Interviewer: What are the two sequences?

Designer: The target is an EfeO-type cupredoxin-like domain-containing protein: MTAAPATASPTVAVTDTPAPTETSAPVTETATPSPTNGGGQSVTIDLVAENVAFDTGTLTVPSGAEVTVSFDNRDSVPHNLAVYETVSADNPVFVGEIFSGPAQMTYTFTAPGEPGIYFFRCDVHPQQMTGDFIVE

The starting binder is a nanobody, numbered sequentially rather than by an antibody scheme: QVQLVESGGGLVQAGGSLRLSCTASGRTDIIDEMAWFRQAPGKEREFLATVNLDTDKTYYMDSVKGRFTISRDKGKNTVYLQMDSLKPEDTAVYYCTAYSLSDGLSEYWGQGTQVTVSS

This is the structural model for those sequences.
């Protein structure tokens, strides 16, 4: 059996672009101010939506991590990933672009610095597609 | 179990407006969400806008945000798509959809209504 074509694998490219603007020297946070977590880490999460359900009810990341989510929407209906401080969805941490499938989308964002249990959902299907976004 | 009938399509000049309607019948009590899609010749179906029937919250594809407005009439099981500032690129068959989400995904599709935008 031949493997699936690799060219459809969008690794997230890279990025970084760090081209740092040398003219800007903002606050230089060389270490996290809260040493109880691994600020500055990067994590990659694979998330699937199918039949108007996420493939997991929990996502766990280190405090302050740079999060990359490879989101595979296997449905024809639109979905996104959005993360909020609470179930009321009044205070967003990250709101991903809504898109229809079958397709993939890569989301990148910084996890909260404060450890705790946050909330994730699909904004289009907030009653069916929810879970705990755990920051450690 | 759910039938959807679209209406309001037609020929319009660029810059014009159309209002599409979709009326649901049958077991409308199981419908949790309604949406509009379109399919242009030779292209895949494309999501446009959706409305959650419990919260009335709406979401739009970026390409139509600000030009299209989805709304509903709660008493008539009818959803509308107001399309303003139409462009030739909006020429497509427009489909109404309805979803029951209580036991997995059940999808219901209308037959579609043609919208043609001439330049």
């Amino acid at each position: 059996m031949t493997a699936a074509p690799a060219t459809a694998s969008p690794t997230v490219a890279v990025t970084d672009t760090p081209a740092p603007t040398e003219t800007s020297a903002p606050v230089t946070e060389t270490a996290t101010p809260s040493p109880t977590n691994g600020g500055g880490q990067s994590v990659t999460i694979d998330l699937v939506a199918e039949n108007v359900a996420f493939d997991t009810g929990t996502l766990t990341v280190p405090s302050g991590a740079e999060v990359t989510v490879s989101f595979d929407n296997r449905d024809s209906v639109p979905h996104n990933l959005a993360v909020y401080e609470t179930v009321s969805a009044d205070n967003p941490v990250f709101v991903g672009e809504i898109f229809s499938g079958p397709a993939q989308m890569t989301y990148t964002f910084t996890a909260p610095g404060e450890p705790g249990i946050y909330f994730f959902r699909c904004d289009v299907h907030p009653q069916q597609m929810t879970g705990d976004f755990i920051v450690e | 179990q759910v039938q959807l009938v679209e209406s309001g399509g037609g020929l319009v000049q660029a810059g014009g407006s159309l209002r599409l309607s979709c009326t649901a019948s049958g077991r409308t009590d199981i419908i949790d969400e309604m949406a509009w899609f379109r399919q242009a010749p030779g292209k895949e179906r494309e999501f446009l806008a959706t409305v959650n029937l419990d919260t009335d919250k709406t979401y739009y594809m970026d390409s139509v945000k600000g030009r299209f407005t989805i709304s509903r009439d709660k008493g008539k099981n009818t959803v509308y798509l107001q399309m303003d500032s139409l462009k030739p690129e909006d020429t497509a068959v427009y489909y109404c959809t309805a979803y029951s989400l209580s036991d997995g995904l059940s999808e219901y599709w209308g037959q579609g209504t043609q919208v043609t935008v001439s330049s």

All structures here, and all effects on binding, are computed rather than measured.

Interviewer: Where does the binder sit?

Designer: Mainly on target loops. Binder E33 in CDR1 hydrogen-bonds to target H125. Y59 in CDR2 rests on target I98, D123 and V124, bonding to the D123 backbone. In CDR3, Y99 meets target V77, L105 covers N51, V52 and V77, and E107 bonds to S76. Framework F47 lies against target P78 and S100, and D62 sits near the like-charged target E97.

Interviewer: Would M to I at position 34, Y to F at 99 and E to D at 107 be a step backward?

Designer: Yes, predicted binding worsens, and the binder cannot be placed reliably. Position 34 had no steady contact. Phenylalanine removes the hydroxyl from the ring against target V77, and the shorter aspartate may not reach target S76.

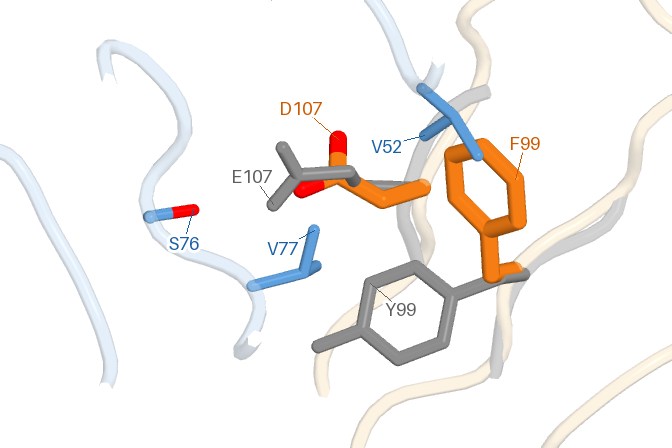
Y to F at 99 and E to D at 107 near target V52, S76 and V77, with old side chains gray, new ones orange and target residues blue. These views use one predicted model apiece and draw its polar contacts as dashes; the discussion ignores those that don't recur across predictions.

Interviewer: Quick check on E to D at 33 with N to L at 52: gain, loss or wash?

Designer: A predicted loss, with no dependable pose. Shortening the acid could break its bond to target H125. N52 in CDR2 had no stable contact, but its change may contribute too.

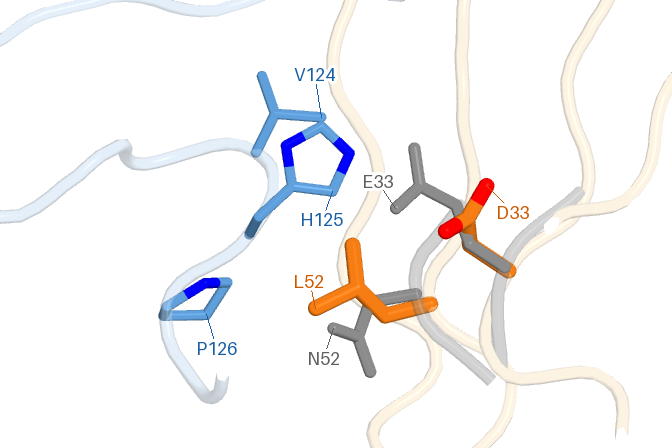
E to D at 33 and N to L at 52, with target V124, H125 and P126.

Interviewer: Suppose we swap E to M at 33, D to G at 54 and L to R at 105. An upgrade?

Designer: No, a large predicted downgrade, and the pose is uncertain. Methionine cannot replace the acid's bond to target H125, and arginine brings charge where leucine covered target V52 and V77. D54 had no lasting contact.

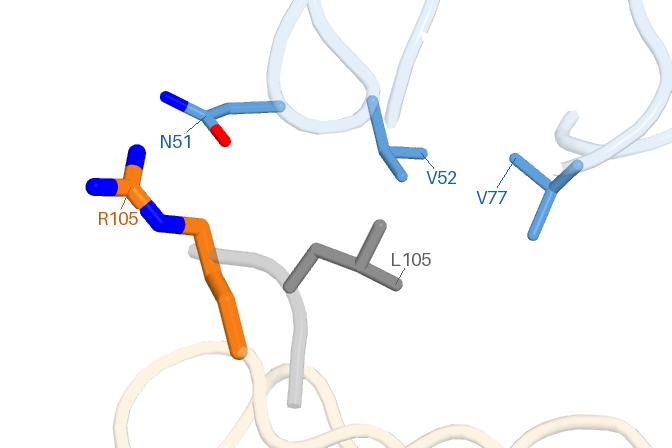
L to R at 105, with target N51, V52 and V77.

Interviewer: Do T to F at 50, D to L at 54 and Y to V at 99 improve or worsen binding?

Designer: Neither; the prediction is about neutral. The pose shifts, and CDR2 finds new contacts: F50 settles against target V124 and L54 brushes Q127. The smaller V99 now only grazes target V77, so gains and losses may cancel. The starting sequence remains the working design.

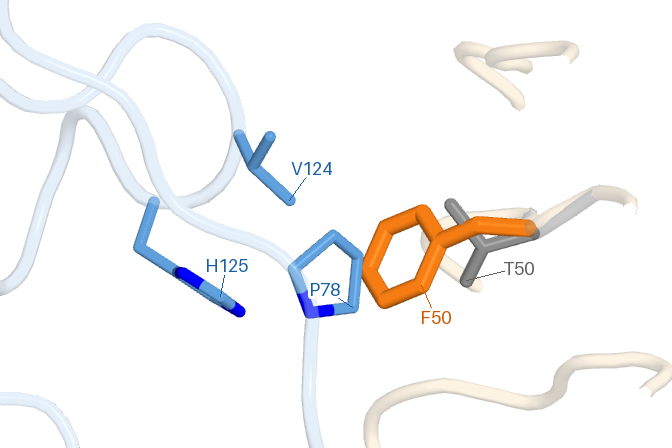
T to F at 50, with target P78, V124 and H125.

Interviewer: True or false: N to R at 52 with Y to R at 59 costs binding.

Designer: True, the predicted loss is large, and no convincing pose emerges. Y59 laid its ring on target I98 and V124, a nonpolar patch that probably suits arginine poorly. The added charge at 52 could also hurt.

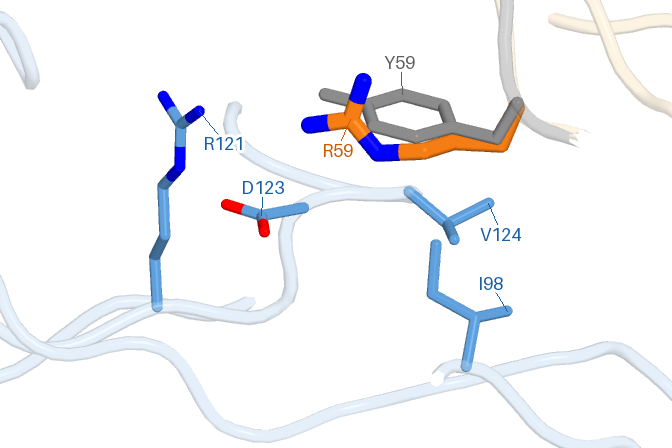
Y to R at 59, with target I98, R121, D123 and V124.

Interviewer: Would T to G at 55, K to Y at 57 and L to Y at 101 set the binder back?

Designer: No, they are a large predicted step forward, and this becomes the working design. In CDR2, where K57 had no steady contact, Y57 bonds to the target's D123 backbone and lies against P126. In CDR3, Y101 presses on target V52, which leucine only skimmed. Position 55 makes no steady contact either way.

As the pose shifts, binder M61 meets target I98, the L105 backbone bonds to target N51, and D62 leaves the repulsive E97. Y59 gives up its bond to D123, and L105 comes off V52. The new rings plausibly help, but no change is tested alone.

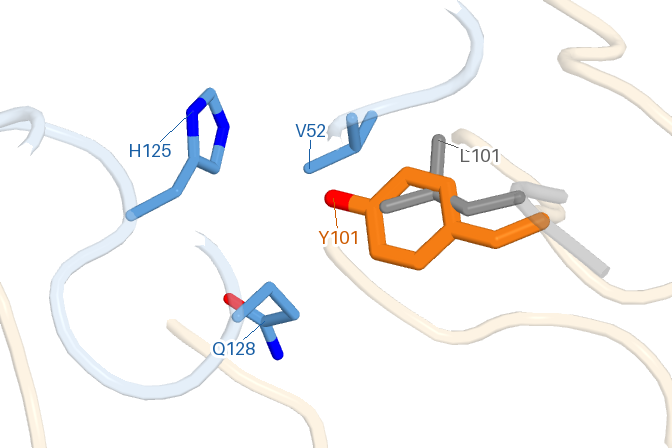
L to Y at 101, with target V52, H125 and Q128.

Interviewer: Y to K at 57 with E to D at 107: gain, loss or wash?

Designer: A large predicted loss. In a shifted pose, lysine just reaches target Q127, giving up tyrosine's contacts with D123 and P126. The shorter D107 loses the bond to target S76. Both ends of the interface appear to loosen.

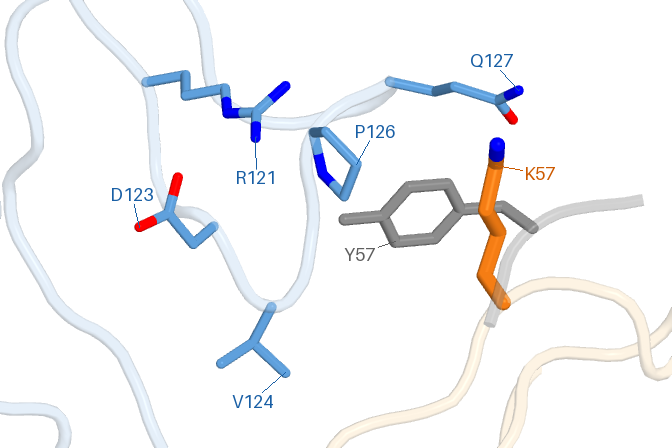
Y to K at 57, with target R121, D123, V124, P126 and Q127.

Interviewer: Suppose Y to K at 57 comes with Y to F at 99 instead. Is that an upgrade?

Designer: No, a steep predicted downgrade, without a trustworthy pose. Phenylalanine keeps a ring available for target V77, so I suspect the missing tyrosine at 57, though the two aren't separated.

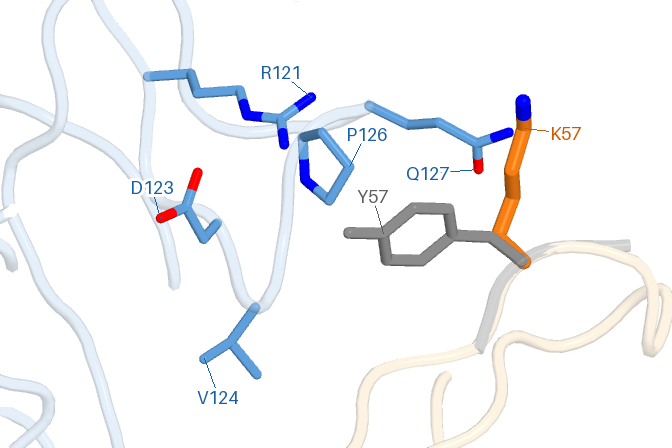
Y to K at 57, beside target R121, D123, V124, P126 and Q127.

Interviewer: Can you tell me whether E to I at 33, D to H at 56 and L to I at 105 help or hurt?

Designer: They hurt badly in the prediction, leaving the placement unresolved. Isoleucine at 33 cannot hydrogen-bond to target H125. At 105 it branches closer to the backbone than leucine and may fit target D75 and V77 less well. D56 only brushed target Q127.

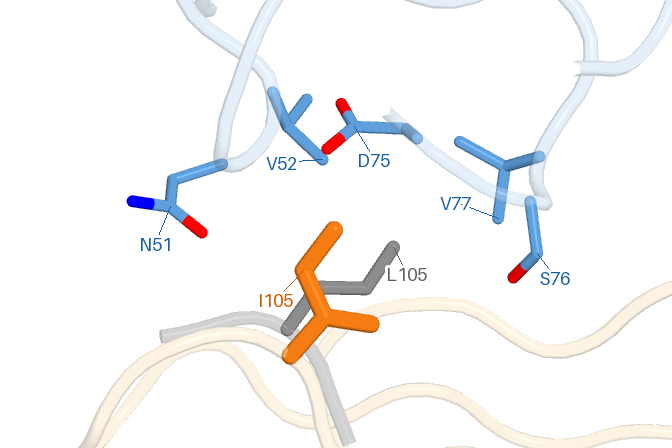
L to I at 105, with target N51, V52, D75, S76 and V77.

Interviewer: True or false: N to L at 52 with Y to K at 57 sacrifices binding.

Designer: True, much is predicted to be lost, and there is no reliable pose. In the working design, N52 hydrogen-bonds to target Q127, which a leucine side chain cannot do. Lysine again removes the ring from target P126.

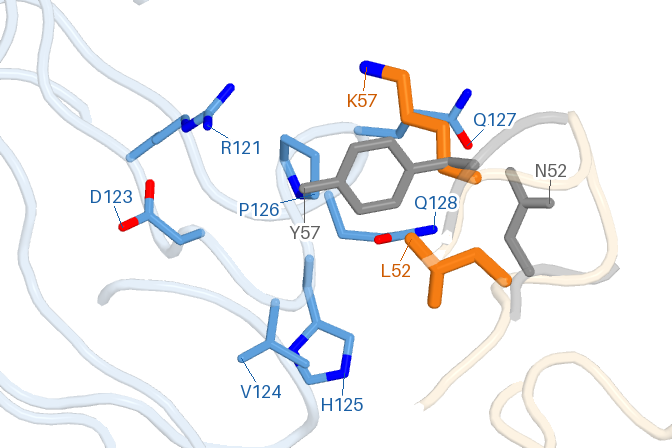
Y to K at 57 and N to L at 52, with target R121 and D123 through Q128.

Interviewer: Would Y to F at 57, Y to W at 99 and L to S at 105 be a step backward?

Designer: Yes, a long one by prediction. The pose moves. F57 stays on target P126 but has no hydroxyl for the D123 backbone. W99 spreads over target S76 and V77, while S105 adds a bond to N51 but leaves D75 and V77. The new contacts apparently don't repay the lost ones.

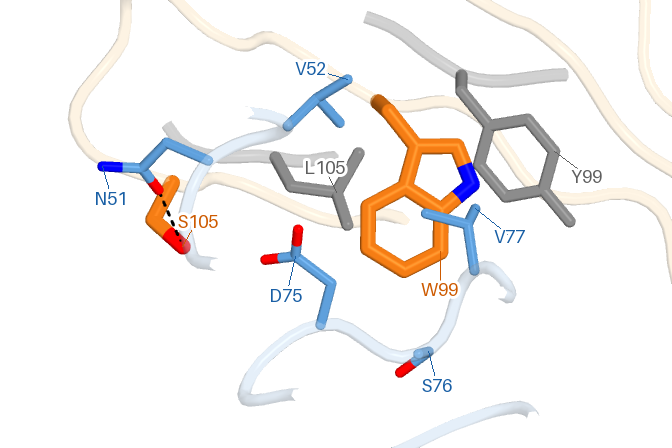
L to S at 105 and Y to W at 99, with target N51, V52, D75, S76 and V77.

Interviewer: Quick check on Y to S at 99 with G to K at 104: gain, loss or wash?

Designer: A predicted gain, and both changes enter the working design. The pose shifts, serine only grazes target V77 where tyrosine rested, and K104 in CDR3 brushes target N51 as glycine did. These contacts don't explain the gain, but they suggest 99 needs no ring.

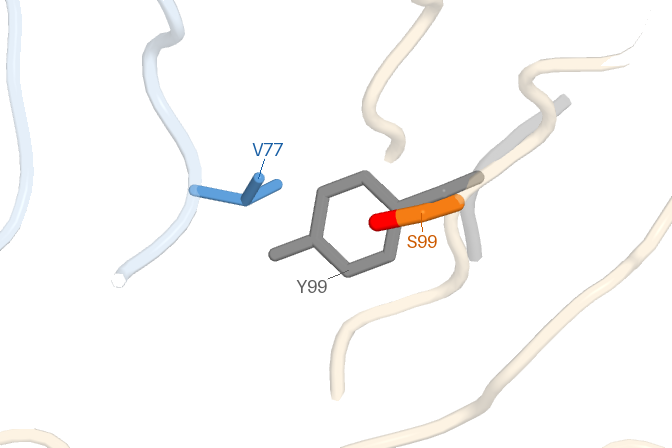
Y to S at 99, with target V77.

Interviewer: Suppose we make D to S at 56 and Y to I at 101. An upgrade?

Designer: No, a large predicted downgrade. Position 56 has no steady contact before or after. I101 keeps target V52 but loses Q128, and as the binder shifts, M61 leaves target I98 and L105 leaves V77. Tyrosine's longer reach may help seat the whole binder.

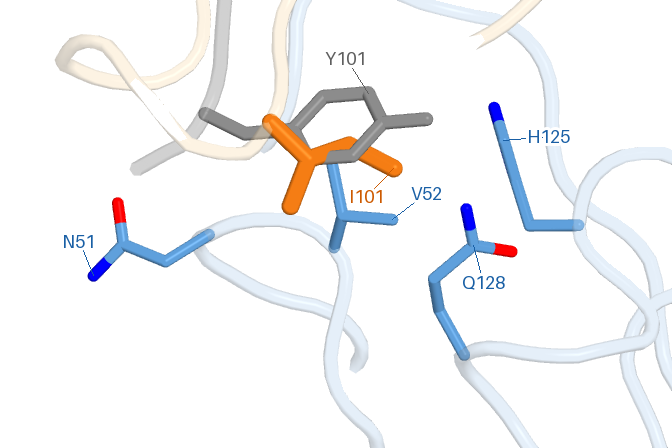
Y to I at 101, with target N51, V52, H125 and Q128.

Interviewer: Does Y to R at 59 with Y to I at 101 improve or worsen binding?

Designer: It worsens predicted binding sharply, and no pose is convincing. Both rings go, one from target I98, D123 and V124, the other from V52 and Q128, probably weakening separate footholds.

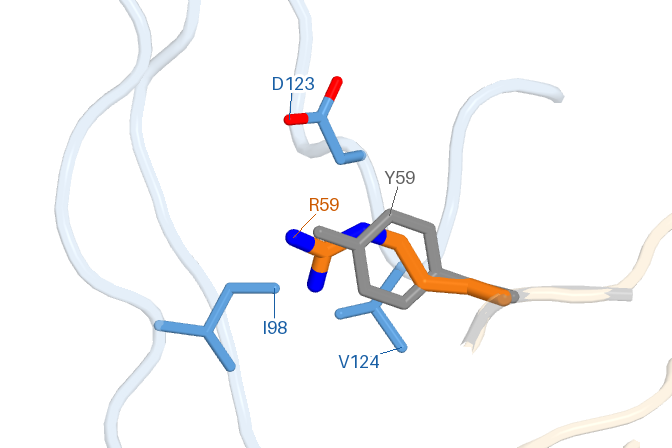
Y to R at 59, with target I98, D123 and V124.

Interviewer: True or false: Y to A at 59 with L to M at 105 costs binding.

Designer: True, with a large predicted loss. Alanine scarcely reaches target I98 and V124. Methionine keeps target D75 and V77, but the backbone bond to N51 goes. In the shifted pose, binder E33, T50 and N52 pick up target V77, P78 and V124 respectively. Meanwhile Y57 loses its bond to target D123, M61 leaves I98 and Y101 leaves Q128. Removing the bulk at 59 may unsettle the wider interface.

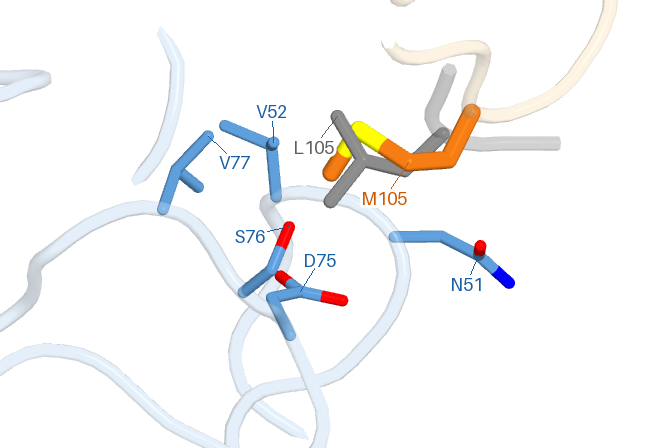
L to M at 105, with target N51, V52, D75, S76 and V77.

Interviewer: Would Y to S at 101 with E to Y at 107 set things back?

Designer: Yes, far back in the prediction, with the pose in doubt. Serine is probably too small to span target V52 and Q128, and tyrosine replaces the acid bonded to target S76 with a bulky ring.

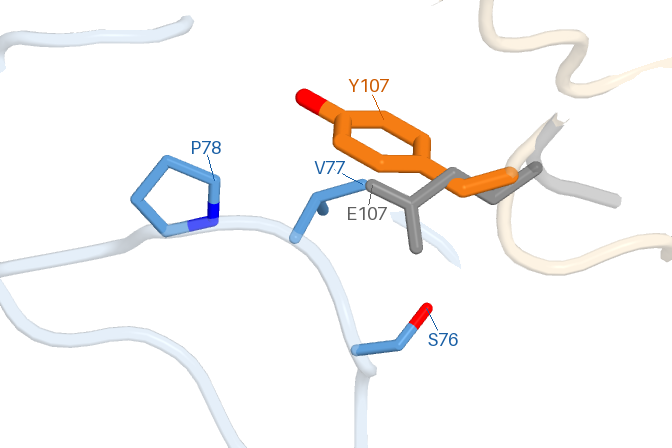
E to Y at 107, with target S76, V77 and P78.

Interviewer: E to P at 33, Y to R at 59 and D to E at 103: gain, loss or wash?

Designer: A heavy predicted loss, with no credible placement. Proline cannot keep the bond to target H125, and arginine again replaces the ring on I98 and V124. D103 in CDR3 only skimmed target N51.

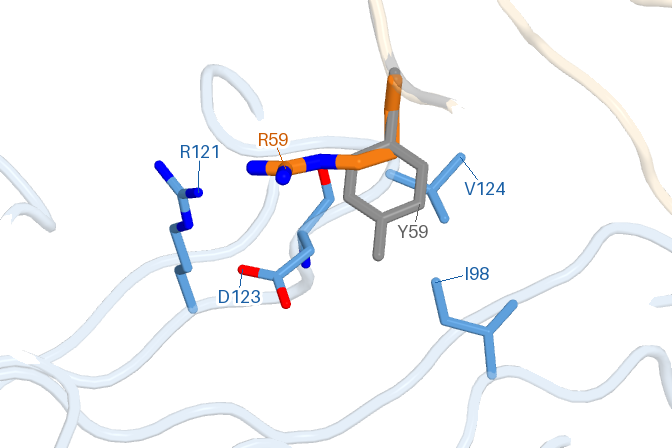
Y to R at 59, beside target I98, R121, D123 and V124.

Interviewer: Which design comes out best?

Designer: The working design from round twelve: QVQLVESGGGLVQAGGSLRLSCTASGRTDIIDEMAWFRQAPGKEREFLATVNLDGDYTYYMDSVKGRFTISRDKGKNTVYLQMDSLKPEDTAVYYCTASSYSDKLSEYWGQGTQVTVSS

It carries T to G at 55, K to Y at 57, Y to S at 99, L to Y at 101 and G to K at 104. Its modelled interface is confident, and its predicted binding is far better than the start's.

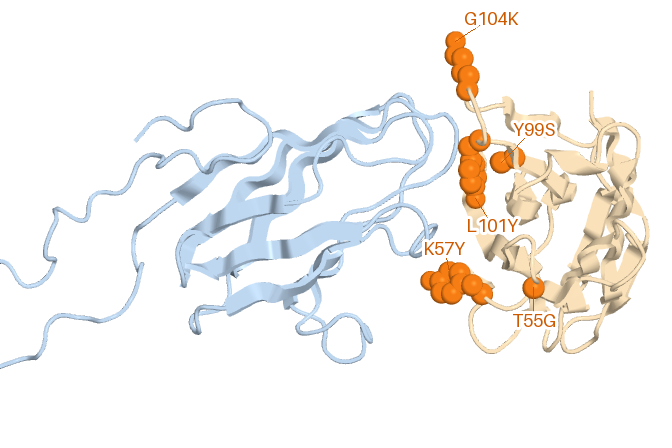
The final complex, with the target pale blue, the binder pale orange and changed side chains as orange spheres.

Interviewer: So what does this target want from a binder?

Designer: The predictions favor tyrosine at binder 57, with a ring for target P126 and a hydroxyl for the D123 backbone; at 59, covering I98 and V124; and at 101, spanning V52 and Q128. They favor leucine at 105 against target D75 and V77, and full-length glutamates at 33 and 107 to reach H125 and S76. Framework F47 and M61 add nonpolar contact around target I98, while 99 can be small.

Changes always came in groups, so single positions remain inferences. Still, the predictions argue against shrinking those tyrosines, putting positive charge at 57, 59 or 105, and shortening or replacing either glutamate.